# A nanobody against a helical face of an eL8-family protein

A helical surface that mixes leucines with charged and amide side chains poses an awkward chemical problem: a binder has to cover the greasy parts without stranding the polar ones away from water. Our surface belonged to a ribosomal protein eL8/eL30/eS12/Gadd45 domain-containing protein from Eubacteriales.

Here was the target: MGTPDRTLGALGLCAKARALVCGTPMICEALAGRRKPRLTVLAADNSAATDKRLEDKCRYYGVPTVRIAQDGEALARAVGKSGRLAAVAVTDENLCRLVRSTLDTRNENHNT

And here was the starting nanobody: EVQLVESGGGLVQAGGSLRLSCVASGIITDSYLLAWYRQPPGNERDWVATIYRKYLLYADSVKGRFTVSRDNAKNTLYLQMNSLEPEDTATYYCWDDDRKIWGQGTLVTVSS

Structure prediction before any mutation:
Amino acid sequence: MGTPDRTLGALGLCAKARALVCGTPMICEALAGRRKPRLTVLAADNSAATDKRLEDKCRYYGVPTVRIAQDGEALARAVGKSGRLAAVAVTDENLCRLVRSTLDTRNENHNT
Amino acid sequence: EVQLVESGGGLVQAGGSLRLSCVASGIITDSYLLAWYRQPPGNERDWVATIYRKYLLYADSVKGRFTVSRDNAKNTLYLQMNSLEPEDTATYYCWDDDRKIWGQGTLVTVSS
């Protein structure tokens, strides 16, 4: 049993720290710029076309992508936006590490 | 071969408080990502709280009641647990994400 809220909580911290780029157009612009994303996070309920567009662009620029378990409405709420977001991108290395740490659910069943 | 040793668990009445400690046998600094997890009897291990640099994250079920902190001079991670409820009954584990190691756990039992 994972804790699906911890990833959204970490993304909320990214937003508060101004280390988050929200939405596909802004992410594509950031990928080509100086404030390059470190990780792109995709909502669970995107169309295949939306996911492919972002994944291909991120791959071209060497930026990893991950999909979270929550939908675009939950993602938007977590980062202080109304409606839906298909994706956000983390631009800070330390906060990227924090977000990545919330995505490893396989360790939840591990005992010492 | 760093080890983590939890302590401070025990039997407490609902509404009470406990402070858990996790002592590392090696150096921990602000750059270490440290977390508390808990495993209720018969259930999977659930995330509780994370501390990384200045960032603190909490599971929704413990927000406002639990506080994670660290003392780097003592290589120790803490979990202050207030307003304990029977649902908080679990074995509590600390996790060092940098070294990928778990502690052995400390049992907390909250009676009604």
């Amino acid at each position: 049993m994972g804790t699906p809220d911890r990833t959204l909580g970490a993304l909320g911290l990214c937003a508060k720290a101004r280390a988050l780029v929200c939405g596909t157009p802004m992410i594509c612009e950031a990928l080509a710029g100086r404030r390059k994303p470190r990780l792109t996070v995709l909502a669970a309920d995107n169309s295949a076309a939306t996911d492919k567009r972002l994944e291909d662009k991120c791959r071209y620029y060497g930026v990893p992508t991950v999909r979270i378990a929550q939908d675009g409405e939950a993602l938007a709420r977590a980062v202080g936006k109304s409606g839906r977001l298909a994706a956000v991108a983390v631009t800070d290395e330390n906060l990227c590490r924090l977000v990545r740490s919330t995505l490893d659910t396989r360790n939840e069943n591990h005992n010492t | 071969e760093v080890q983590l040793v939890e302590s401070g668990g025990g039997l407490v009445q609902a509404g009470g408080s406990l402070r858990l400690s996790c002592v590392a046998s090696g150096i921990i600094t602000d750059s270490y990502l440290l977390a508390w997890y808990r495993q209720p009897p018969g259930n999977e291990r659930d995330w509780v709280a994370t501390i990384y640099r200045k960032y603190l994250l909490y599971a929704d079920s413990v927000k406002g009641r639990f506080t994670v902190s660290r003392d780097n001079a003592k290589n120790t991670l803490y979990l202050q647990m207030n307003s304990l409820e029977p649902e908080d009954t679990a074995t509590y584990y600390c996790w060092d994400d940098d070294r990928k190691i778990w502690g052995q756990g400390t049992l907390v039992t909250v009676s009604s």

Nobody measured binding here; every structure and outcome came from a predictive model. Numbering runs sequentially along each chain, not by an antibody scheme. Each variant was built on the best design so far, which I'll call the template.

## Side chains of CDR2 and CDR3

Where Y55E was made in CDR2, the nanobody's predicted affinity slipped. An aromatic ring became a carboxylate, but neither version could be placed reliably on the target, so there were no contacts to explain the loss.

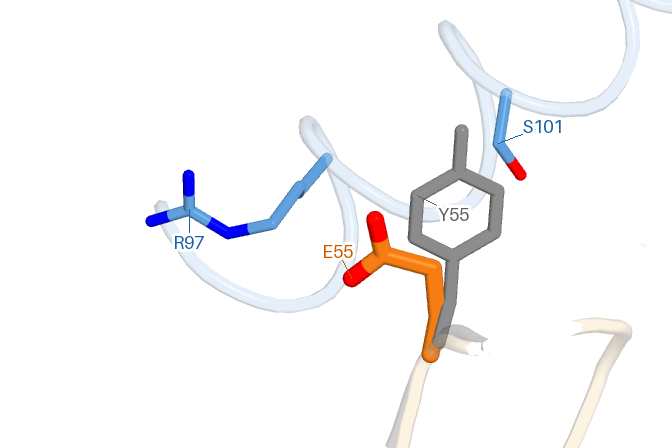
Y55E near target R97 and S101, with the old binder laid onto the new pose, the old side chain gray, the new one orange and target residues blue. Each close-up shows one of several predicted models, with close polar atoms joined by dashes; the description keeps to bonds found in a majority of the models.

L56F, next door, was worth a look because it impaired modelled binding. The side chain grew larger and aromatic, the binding mode stayed uncertain, and the starting design remained the template.

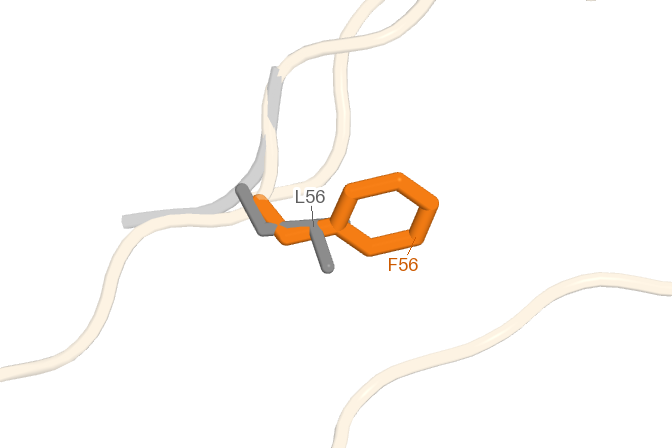
L56F, with the old binder laid onto the new pose and no target residue close enough to draw.

In silico, D98E in CDR3 lowered affinity for the target. This swap kept the charge and added a methylene, again with no trustworthy complex to interpret.

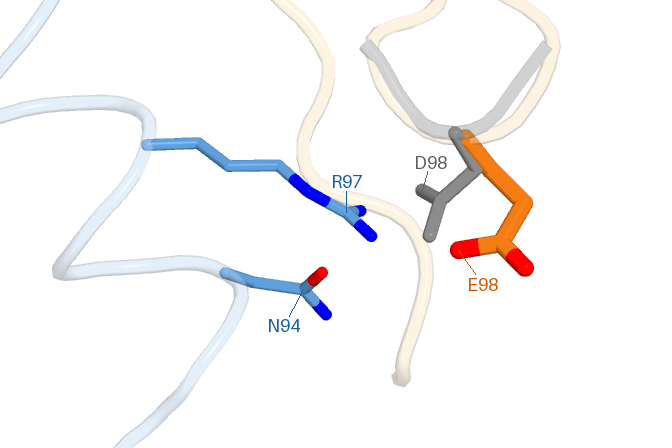
D98E near target N94 and R97, with the old binder laid onto the new pose.

Back in CDR2, Y52S left the nanobody a weaker predicted binder. Dropping the ring while keeping a hydroxyl did not settle it on the target, and this swap too was discarded.

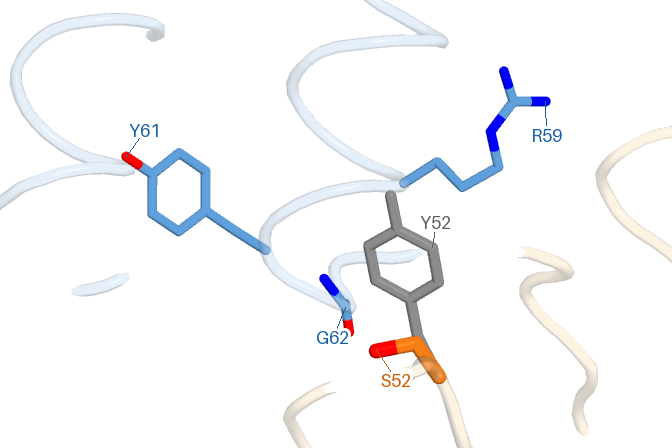
Y52S near target R59, Y61 and G62, with the old binder laid onto the new pose.

The Y52F variant, set against the template, was computed to be a far stronger binder. A well-defined complex appeared where there had been none, with F52 lying against target N94, R97 and L98. My inference is that the ring suited the leucine and the arginine's hydrocarbon stem, while tyrosine's hydroxyl was costly to bury. This became the template.

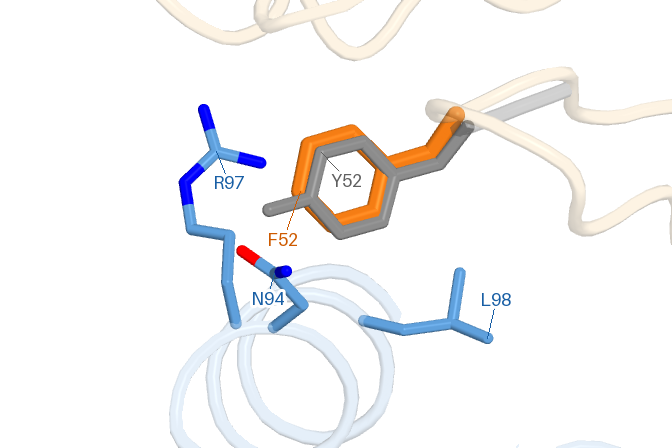
Y52F with target N94, R97 and L98.

Once D97Y was made in CDR3, the modelled interaction was severely undermined. Binder D97 had formed a salt bridge with target R97, and with tyrosine the nanobody no longer docked convincingly. The swap both removed charge and added bulk, and the ring may simply not have fitted. The aspartate stayed.

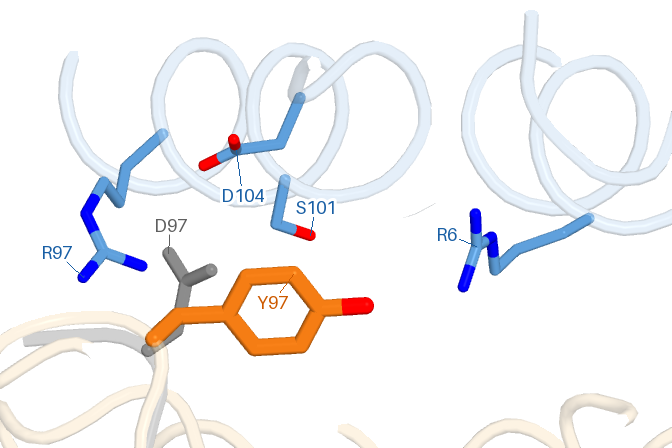
D97Y laid onto the earlier design's pose, with target R6, R97, S101 and D104.

## The CDR1 contact

Where L33I was made, predicted affinity climbed. Isoleucine touched the same target residues as leucine: R97, L98 and S101. Meanwhile, target R97 gained a hydrogen bond to the backbone of binder S31 and lost its salt bridge to binder D97, so that bridge was apparently dispensable. Branching closer to the backbone may have adjusted how CDR1 sat on the helix. I33 was carried forward.

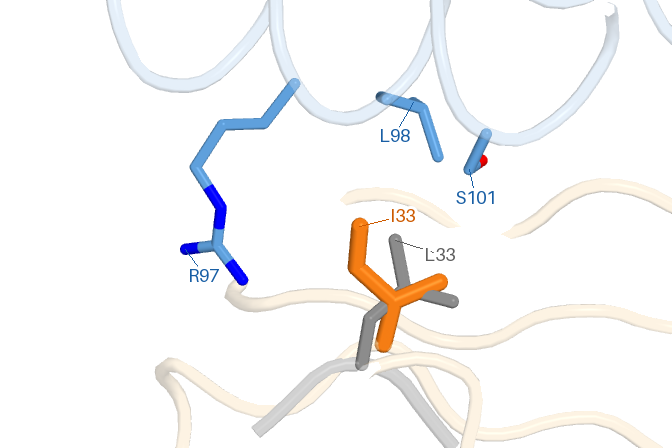
L33I with target R97, L98 and S101.

## The far end of CDR2

Y58I was worth a look because it hardly moved computed binding. Neither side chain held a lasting contact with the target. Elsewhere, binder Y37 gained packing and a hydrogen bond with target N107, binder R45 hydrogen-bonded to target H110, and binder W102 let go of target E108. That reshuffling brought no clear advantage, and the template stood.

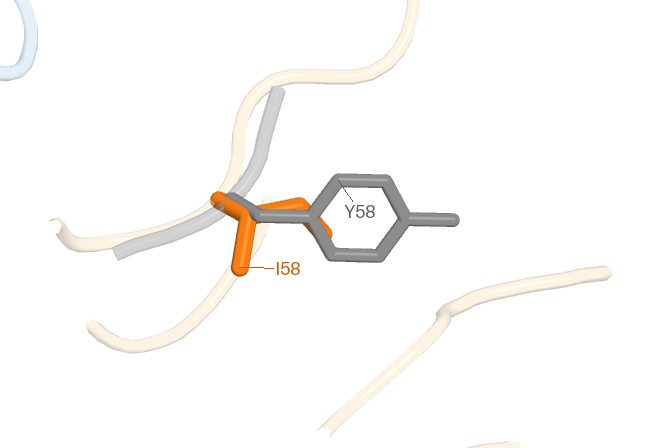
Y58I, with no target residue near enough to draw.

In silico, L56I left affinity about where it was. Both isomers only grazed target L13, which may be why the choice mattered little, even though the nanobody shifted and its W102 lost contact with target E108. The swap was not kept.

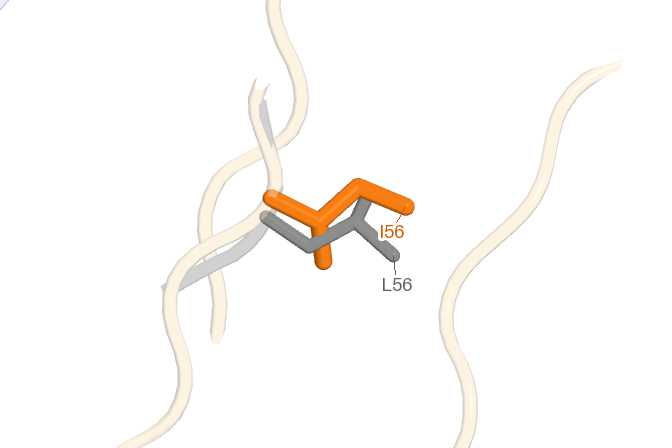
L56I, with no target residue within drawing distance.

L57W left the nanobody a far weaker binder in the prediction. L57 had nestled among target G9, A10, L13 and L98, whereas the tryptophan variant found no dependable placement. Glycine and alanine let a partner come very close to a helix, and the indole was probably too large for that fit. Leucine stayed.

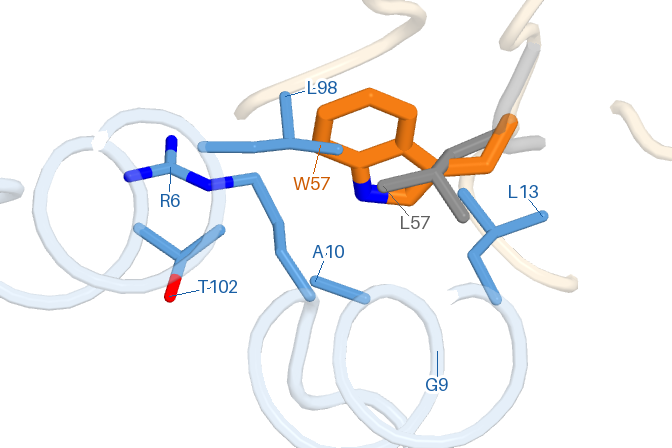
L57W with target R6, G9, A10, L13, L98 and T102.

## CDR1 and CDR2 together

The I33L/R53K/L56A variant, set against the template, was predicted to bind far more weakly. Binder I33 had rested on target R97, L98 and S101, binder R53 had met target N94, and binder L56 had brushed target L13. Afterwards there was no credible complex. Undoing the earlier gain at position 33 plausibly contributed, but I can't divide the blame, and all three swaps were dropped.

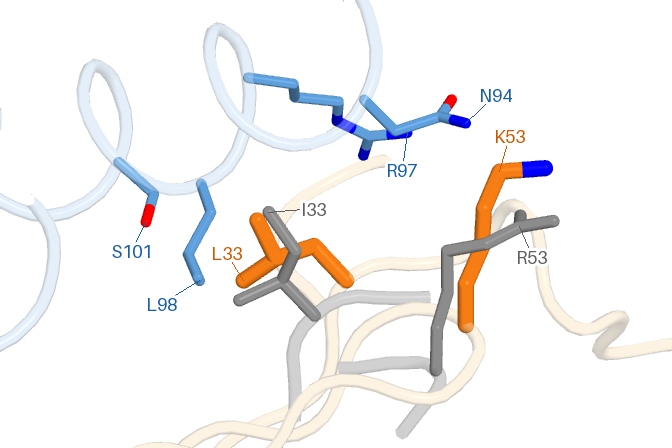
I33L and R53K with target N94, R97, L98 and S101.

Once R53K/Y55W/Y58I was made, the computed interaction was strengthened. K53 leaned on target N94 as arginine had, and binder position 58 still had no regular partner. Y55 had covered target L13, L95 and L98, while W55 covered L13, N94 and L95. The broader ring may have suited that leucine-rich patch, although no variant isolated it. All three swaps entered the template.

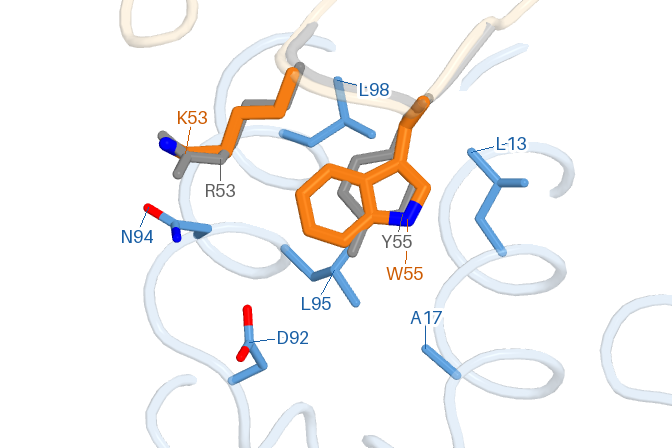
Y55W and R53K with target L13, A17, D92, N94, L95 and L98.

Where S31E/I33L/L57F was made, expected affinity fell steeply. The nanobody sat differently: the backbone hydrogen bond from its position 31 switched from target R97 to R6. Its residue 33 left target R97, L98 and S101 for R6, G9 and A10, while its residue 57 went from target G9, A10, L13 and L98 to R97 and L98. The two loops had roughly traded helices, apparently a poorer match, and the template was unchanged.

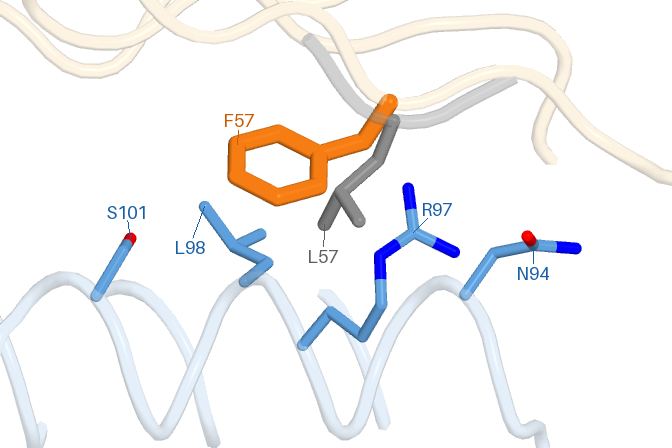
L57F near target N94, R97, L98 and S101, with the old binder laid onto the new pose.

K53G/W55Y/I58Y deserved a look because it impaired predicted binding. Glycine gave up the lysine's contact with target N94, Y55 reached only target L13 and L95, and binder position 58 remained unengaged. Uncovering N94 at two positions is a reasonable explanation, though their shares couldn't be separated. These swaps were set aside.

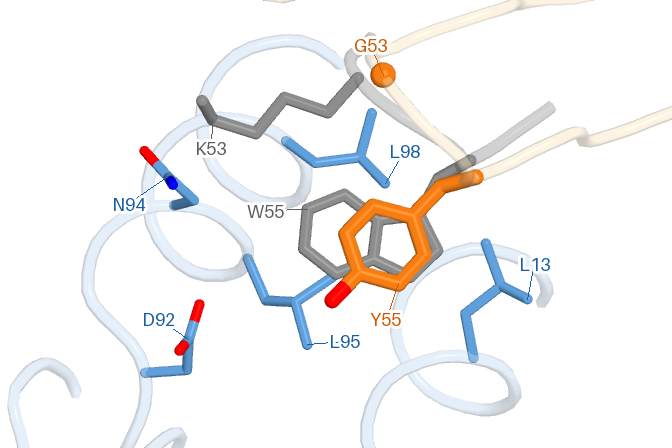
W55Y and K53G with target L13, D92, N94, L95 and L98.

## The CDR3 edge and the hydrophobic centre

In silico, D97S did not appreciably alter affinity. In this template binder D97 lay against target S101, which serine only skimmed. Binder W95 picked up target E108, while binder W102 lost target N107. The template stayed, but serine's tolerance suggested that tyrosine's earlier problem had been size more than lost charge.

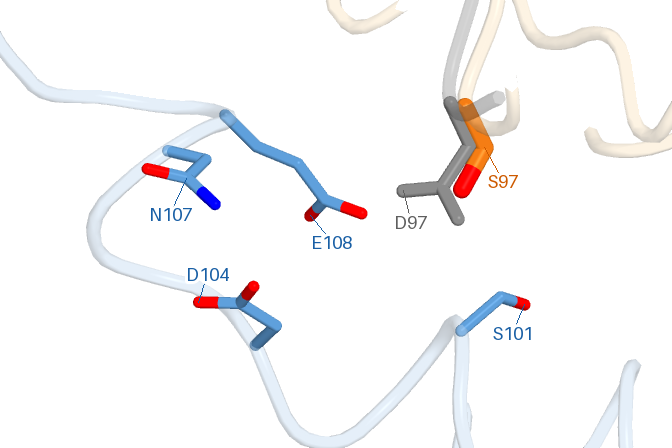
D97S with target S101, D104, N107 and E108.

I33A/K53R/L57V left the nanobody a much weaker modelled binder. Binder I33 had covered target R97, L98 and S101, binder K53 had touched target N94, and binder L57 had spanned target G9, A10, L13 and L98. The variant had no settled binding mode. Since arginine had served at position 53 before, I suspect the two shrunken hydrophobic side chains, though neither was tested alone. None was kept.

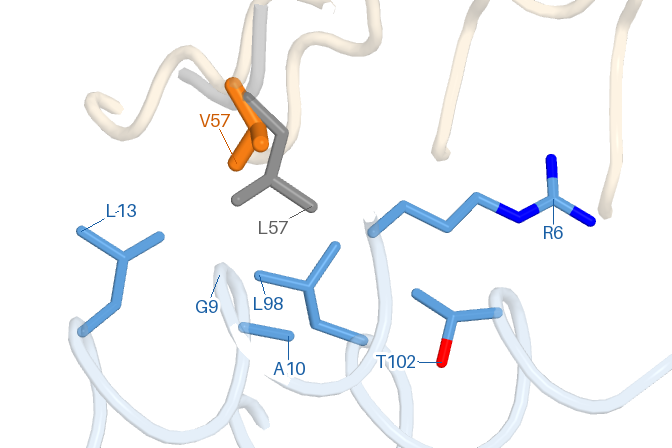
L57V laid onto the earlier design's pose, with target R6, G9, A10, L13, L98 and T102.

## The whole interface

The best design carried L33I/Y52F/R53K/Y55W/Y58I and was predicted to bind far better than the start, through a confidently modelled interface.

Its sequence was: EVQLVESGGGLVQAGGSLRLSCVASGIITDSYILAWYRQPPGNERDWVATIFKKWLLIADSVKGRFTVSRDNAKNTLYLQMNSLEPEDTATYYCWDDDRKIWGQGTLVTVSS

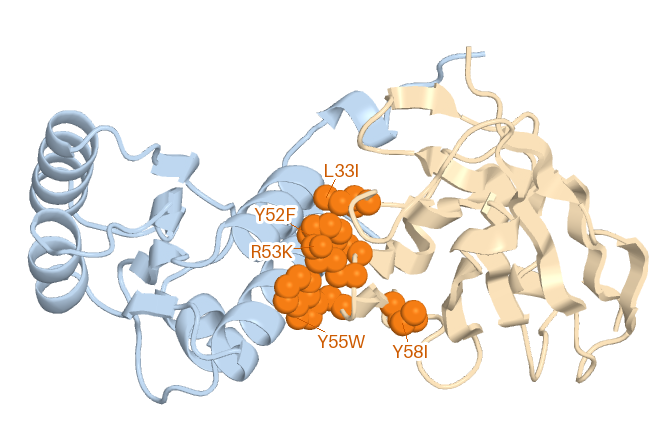
The final complex, with the target pale blue, the binder pale orange and side chains that differ from the start as orange spheres.

So what did this target want? The predictions favored a closely fitted hydrophobic cover over its L13, L95 and L98. On the binder, that meant phenylalanine at 52, isoleucine at 33 and leucine at 57. Tryptophan at 55 and lysine at 53, both touching target N94, were favored as part of a combined swap, while position 58 seemed to matter little.

Polar contacts surrounded that centre. Target R97 met the binder's S31 backbone and formed a salt bridge with its D98, target D104 paired with binder K100, and target R6 and N107 hydrogen-bonded to binder Y37. Their individual worth in this complex went untested.

The predictions argued against tyrosine or serine at binder position 52, a bulky ring at 57 or 97, and combinations that trimmed 33 and 57, or 53 and 55. Above all, they favored hydrophobic side chains of matching size and shape over merely bigger ones.